The starting design is a nanobody that rests mainly by its CDR3 loop against the strands of its target, the sulfurtransferase TusA.

Target sequence: MSEAAKVPSVQLNTRGLRCPEPVMMLHQAIRKAKAGDIVEVLATDPSTSWDIPKFCMHLGHELLLKEESLDENSNTEYRYLVQKG

Starting design: QVQLQESGGGLVQAGGSLRLSCAASGHTSRLHSMGWFRQAPGKEREFVGAITWSDGSTSYADSVKDRFTISRDNAKNTVYLEMNNLKPEDTAVYYCAASRWRNILGFTELGVAYWGQGTQVTVSS

In silico complex, binder last:
């Protein structure tokens, strides 16, 4: 039950950053994380919507969440939760 | 713009209860979840709990689980935090937070779009 919270241990703000920076930041955070840790990524670059799932698939991490939202100007934002495998 | 107004804070004895309210006004059509954070003196602000608008799903920090309850009134654009069995360590400024994210898994400050100004809760021993 317990103490194993599904709360992200690291939050990465990559809004305004473009390929390859968001995936590079995720890679660095995952390298420092322990198995089971969750990294949250917020992004505006649409390339993250294929880069992050591909990163998870190829490196054996779990994509717990991929969500899109609209800001007040109707620009798309992306949110990912990645769990280190 | 969205404004969040907290109310209901105050002084209460340990073991007591308080109910906080947070009313959202303005351009609220893009808000999909709301929650509460708190900050004790000298500490980082921490997550307390969150609720979705759509189905009322809730999530709570372990430290307040079983003692705090979040509810919502969609007609009034208002969320509530019912705090029971209060302890001195619950003393903090409580902040209402609103998010454009529907999923409250990992409800963190980074994803918050709007903050309230905070309301003080003081629990005396």
């Amino acid at each position: 039950m317990s103490e194993a919270a599904k709360v992200p241990s690291v939050q990465l703000n990559t809004r305004g950053l473009r390929c390859p920076e968001p995936v590079m930041m995720l890679h660095q955070a995952i390298r420092k994380a322990k198995a089971g840790d969750i990294v949250e990524v917020l992004a505006t670059d649409p390339s993250t919507s294929w880069d992050i799932p591909k990163f998870c698939m190829h490196l054996g991490h779990e994509l717990l969440l991929k969500e899109e939202s609209l800001d007040e100007n109707s620009n798309t934002e992306y949110r990912y939760l990645v769990q280190k495998g | 713009q969205v404004q969040l107004q907290e109310s209901g804070g105050g002084l209460v004895q340990a073991g007591g209860s308080l109910r906080l309210s947070c009313a959202a006004s303005g351009h609220t059509s893009r808000l999909h979840s709301m929650g509460w954070f708190r900050q004790a003196p000298g500490k980082e602000r921490e997550f307390v709990g969150a609720i979705t608008w759509s189905d009322g799903s809730t999530s709570y920090a372990d430290s307040v689980k079983d003692r705090f309850t979040i509810s919502r009134d969609n007609a009034k654009n208002t969320v509530y935090l019912e705090m029971n069995n209060l302890k001195p360590e619950d003393t903090a400024v409580y902040y209402c937070a609103a998010s454009r994210w529907r999923n409250i898994l990992g409800f963190t400050e980074l994803g918050v779009a709007y903050w309230g100004q905070g309301t003080q809760v003081t629990v005396s021993s």

Numbering runs sequentially along each chain, without an antibody scheme. The binder's CDR3 makes contacts from R100 to Y114, while its CDR1 contributes R30. All structures and binding outcomes here are computational estimates, and none has been measured. Each mutant is made from and compared with the parent sequence, the best design so far.

Problem: Binder T108 lies against target P8 and Q11 and hydrogen-bonds to E40. How does T108I affect the predicted favourability of binding?

Solution: It goes down. Isoleucine touches target Q11 and E40 but loses P8 and has no hydroxyl for the hydrogen bond. Either loss could be responsible.

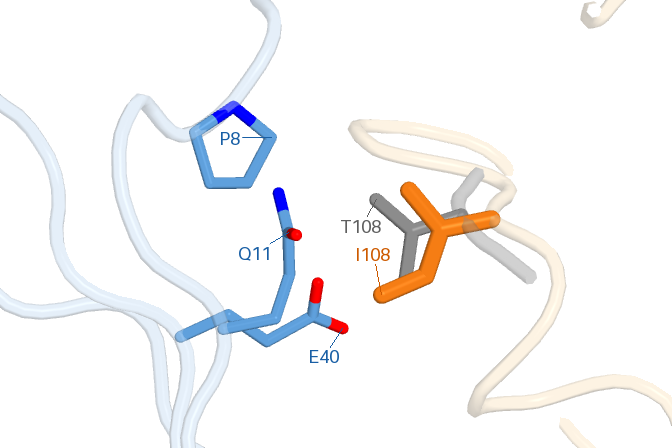
T108I beside target P8, Q11 and E40, with the old side chain gray, the new one orange and target residues blue. In every panel, a dashed line is a polar contact in that particular model; the text follows the consensus of the predictions, so the two can differ.

Problem: Binder W101 spreads across target L42, E67 to S69 and E77 to R79. Does W101K cost any predicted binding?

Solution: Yes, a great deal, and the mutant cannot be placed reliably on the target. Despite the nearby glutamates, a slender lysine probably cannot replace the broad aromatic ring.

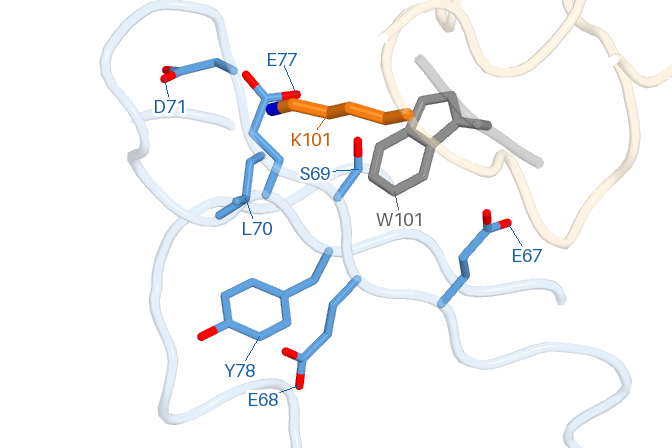
W101K laid onto the parent's pose, near target E67, S69, E77 and Y78.

Problem: Binder N103 touches target L65, and its backbone hydrogen-bonds to E67 and R79. Is the target expected to be bound less tightly after N103G?

Solution: Yes, less tightly. The backbone bonds survive, and binder T58 and S59 gain bonds to the target's N-terminus, but the L65 contact disappears. That loss, or glycine's flexibility, may be the cause.

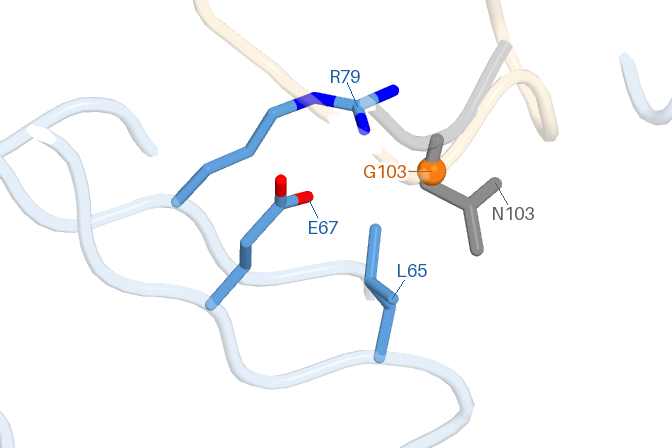
N103G with target L65, E67 and R79.

Problem: Binder R30 touches target L70 and hydrogen-bonds to D71 and S74, while binder L105 leans on target K6 and L81. Is predicted binding better after R30S+L105D, or not?

Solution: It is far worse. S30 makes no lasting contact, and D105 keeps only a backbone bond to target R79. A carboxylate plausibly suits this greasy patch poorly, but the two changes cannot be judged separately.

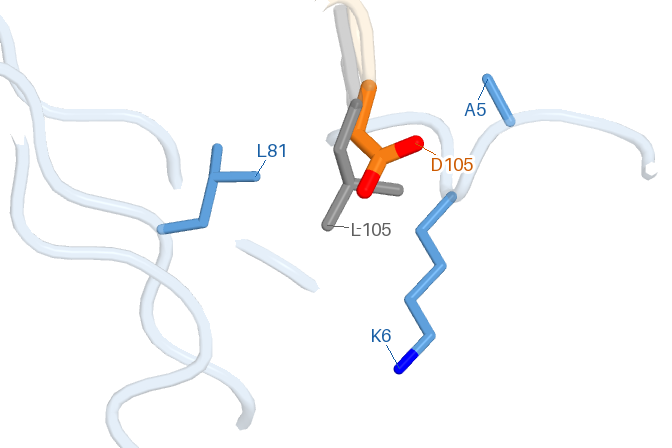
L105D with target A5, K6 and L81.

Problem: Binder L110 sits on target Q11, N13 and L42, with a backbone bond to R15. What does L110M do to the computed favourability of binding?

Solution: It is essentially unaffected, so leucine stays. Methionine keeps those contacts and adds target L12 and E40, but ordering a more flexible chain may offset the gain.

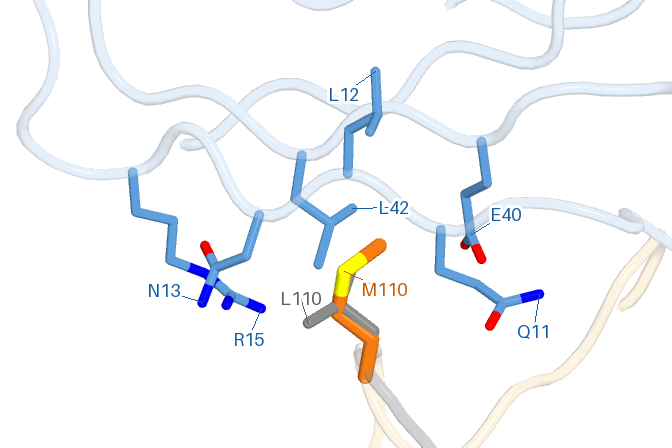
L110M among target Q11, L12, N13, E40 and L42.

Problem: Binder R102 hydrogen-bonds through its backbone to target E67. Does R102N cost anything in modelled binding?

Solution: Yes, some is lost. The backbone bond remains, so the contacts do not explain it. Arginine's positive charge may help near target E67 and E68.

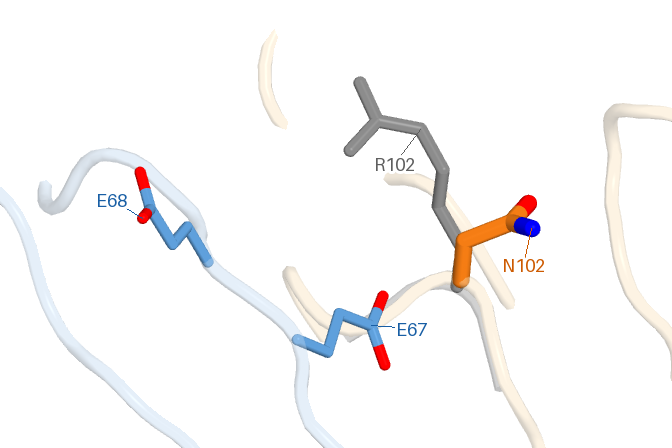
R102N beside target E67 and E68.

Problem: Binder G111 only grazes target R15 and L42, while binder R102 has its backbone bond to target E67. Is a looser hold predicted after R102Y+G111S?

Solution: Yes, far looser, with no dependable bound arrangement. Lost charge at 102 or crowding at 111 could contribute, though neither is isolated here.

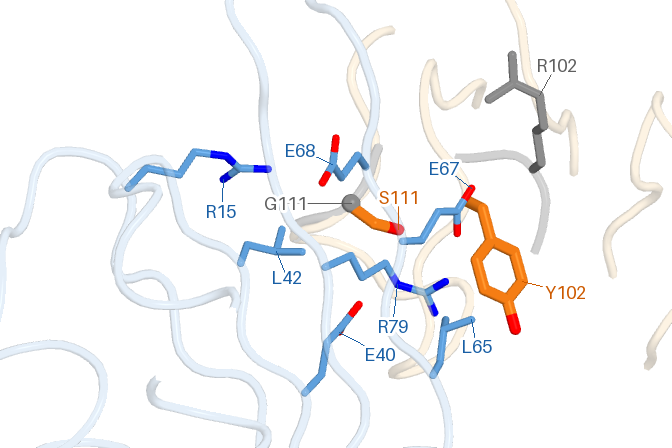
R102Y+G111S laid onto the parent's pose, near target R15, L42, E67 and E68.

Problem: Binder R30 contacts target L70, D71 and S74, and binder Y114 touches and hydrogen-bonds to target E72. Is computed binding better after R30L+Y114K, or not?

Solution: Better, yes, and this becomes the parent sequence. L30 rests on target E72, while K114 has no steady partner. Binder R100 moves its salt bridge from target E72 to E77. That rearrangement may help, but the credit belongs to the pair of changes.

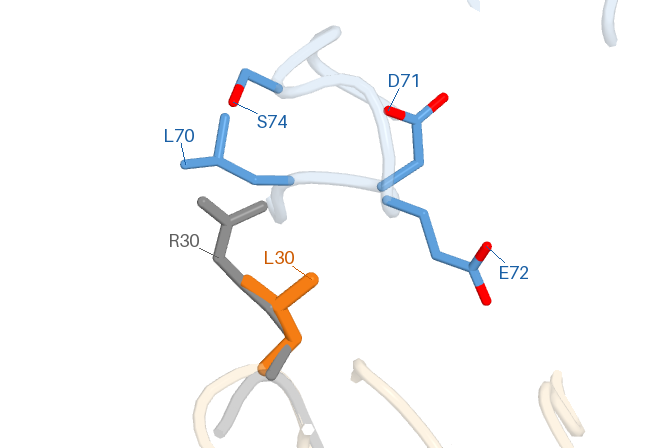
R30L with target L70, D71, E72 and S74.

Problem: Binder I104 makes no consistent contact with the target. How does the predicted favourability of binding respond to I104P?

Solution: It drops sharply. Proline has no steady contact either, so the cause is probably indirect: its ring restricts the backbone and removes an amide hydrogen between residues that grip the target.

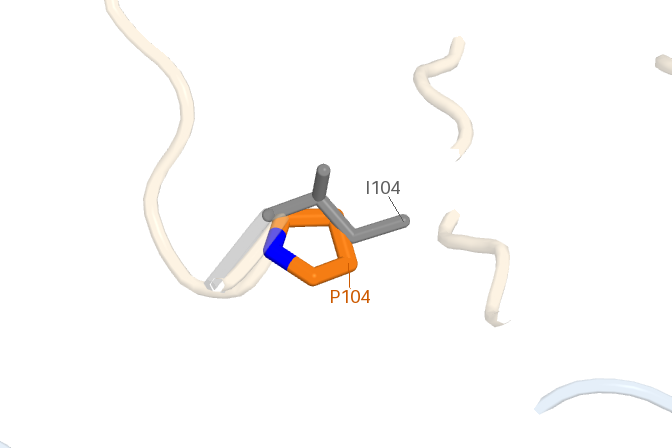
I104P, with no target residue near enough to draw.

Problem: Binder G111 lies just within reach of target R15 and L42. Does G111T carry a cost in predicted binding?

Solution: Yes, a large one. Threonine only brushes target E40, L42 and R79. Binder W101 loses target L42, and binder T108 loses its P8 contact and E40 bond while gaining a bond to Q11. A side chain here seems to displace its neighbours.

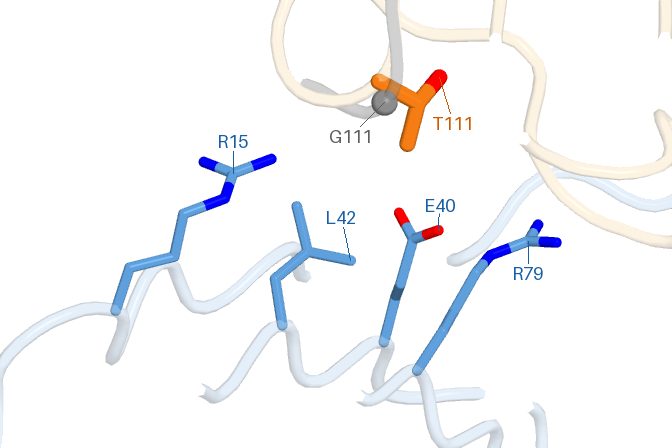
G111T near target R15, E40, L42 and R79.

Problem: Binder T108 combines contact with target P8 and Q11 with a hydrogen bond to E40. Will the modelled hold be less tight after T108N?

Solution: Yes, less tight. Asparagine keeps the bond but loses the packing. Together with T108I, this suggests that the site needs both, which compact threonine supplies.

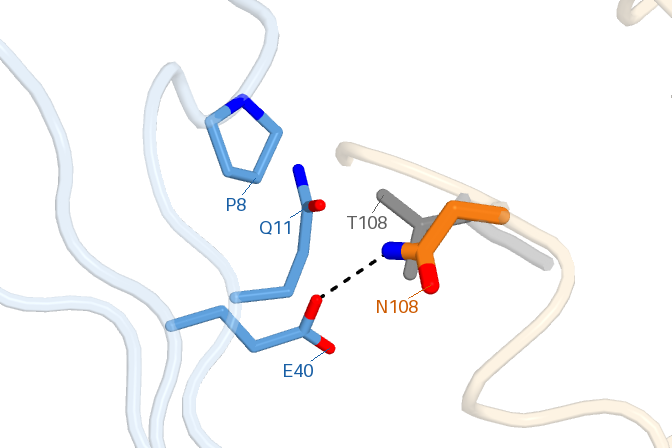
T108N beside target P8, Q11 and E40.

Problem: Binder G106 makes backbone hydrogen bonds to target K6 and R79. Is binding predicted to be better after G106A, or not?

Solution: Better, yes, and the change joins the parent sequence. Alanine keeps the R79 bond and meets target P8 and L81, its methyl probably filling a small hydrophobic gap. Binder L105 switches its backbone bond from target R79 to K6, and binder T108 settles against target E40.

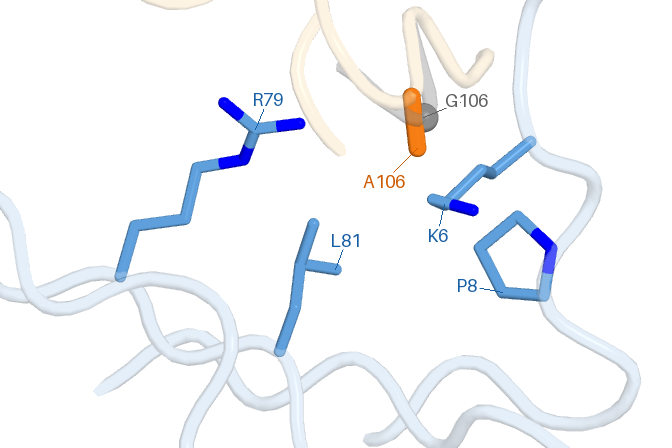
G106A with target K6, P8, R79 and L81.

Problem: Binder L110 covers target Q11, N13 and L42 and bonds to R15. How is the computed favourability of binding affected by L110I?

Solution: It hardly moves, and leucine is retained. Isoleucine keeps target Q11 and L42 and adds E40, but loses N13 and the R15 bond. Binder Y60 also picks up target S2. Position 110 appears to tolerate several hydrophobic shapes.

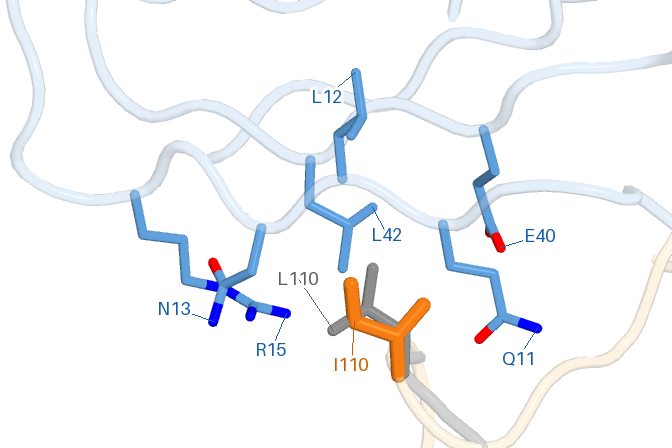
L110I among target Q11, N13, R15, E40 and L42.

Problem: In the parent sequence, binder R102 bonds to the backbone of target E68 as well as to E67. Does R102G give up any predicted binding?

Solution: Yes, it does. Only the backbone bond to E67 remains. Since asparagine also falls short, arginine's reach or charge likely matters beside these acidic residues.

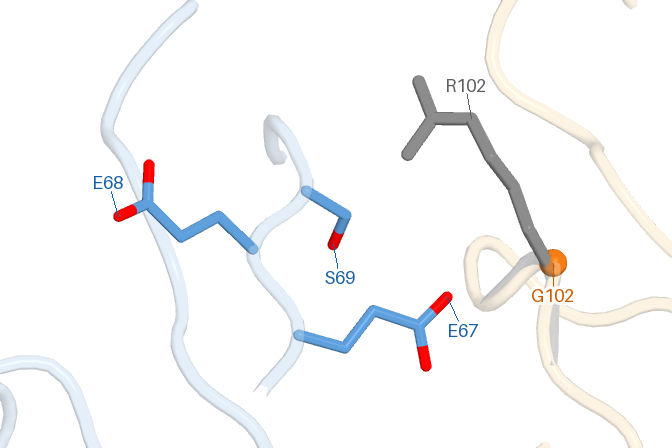
R102G beside target E67, E68 and S69.

Problem: Binder N103 contacts target L65, E67 and R79, and binder T108 contacts target P8, Q11 and E40. Should we expect the target to be held less tightly after N103R+T108V?

Solution: Yes, much less tightly in the prediction, which yields no trustworthy pose. Valine lacks the hydroxyl for target E40, and arginine may be crowded or repelled near target R79, but their shares are unknown.

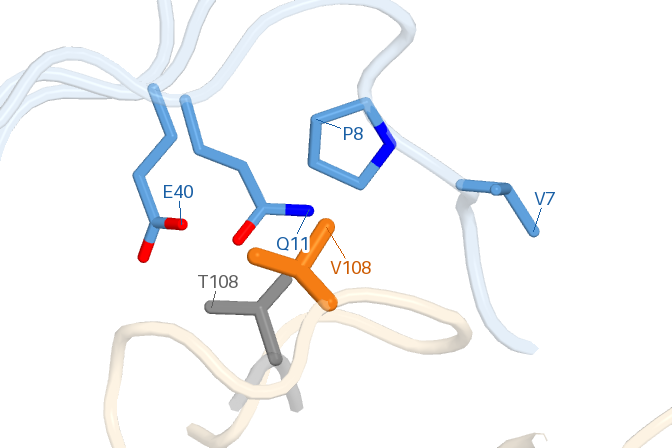
T108V laid onto the parent's pose, near target V7, P8, Q11 and E40.

Problem: Binder L105 nestles against target K6 and L81 and pairs its backbone with that of K6. Is modelled binding better after L105M, or not?

Solution: Better, yes, and the change is kept. Methionine preserves those contacts and reaches target L64, while binder T58 gains a hydrogen bond to the backbone of target M1. The longer chain probably covers the hydrophobic patch more fully.

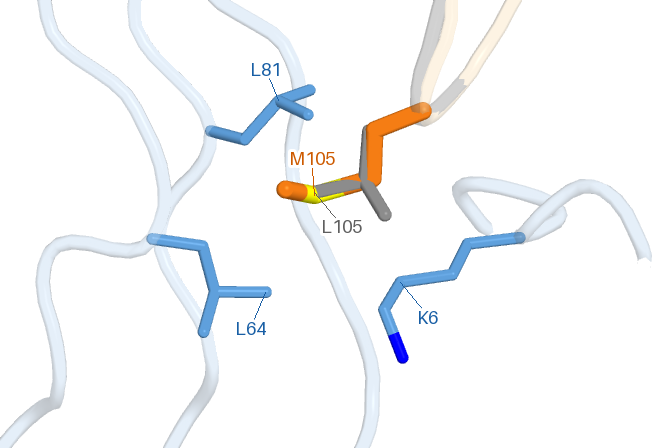
L105M with target K6, L64 and L81.

The best design overall is R30L+L105M+G106A+Y114K, which has a confidently modelled interface and is predicted to bind far better than the start.

Final sequence: QVQLQESGGGLVQAGGSLRLSCAASGHTSLLHSMGWFRQAPGKEREFVGAITWSDGSTSYADSVKDRFTISRDNAKNTVYLEMNNLKPEDTAVYYCAASRWRNIMAFTELGVAKWGQGTQVTVSS

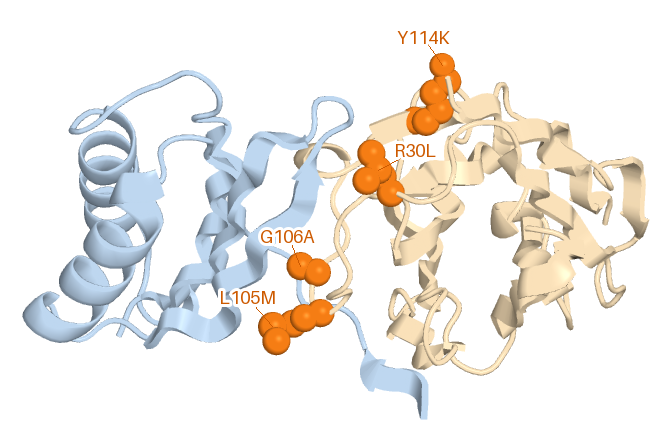
The final complex, with the target pale blue, the binder pale orange and side chains that differ from the start as orange spheres.

Against TusA, the predictions favor a CDR3 that combines close packing with backbone hydrogen bonds to target K6, R15, E67 and R79. On the binder, that means a broad aromatic at W101, a long positive chain at R102, asparagine at 103, and threonine at 108 to both pack and bond to target E40. The target's patch of P8, L64 and L81 suits binder M105 and A106, while position 110 accepts leucine, methionine or isoleucine. Binder L30 and K114 are favored as a pair, with R100 bridging to target E77, and binder T58 to Y60 hold the target's N-terminus.

The predictions argue against trimming binder positions 102 or 103 to glycine, or trading the ring at 101 for lysine. They also warn against proline at 104 and threonine in place of G111, where residues that scarcely meet the target appear to keep the loop in shape.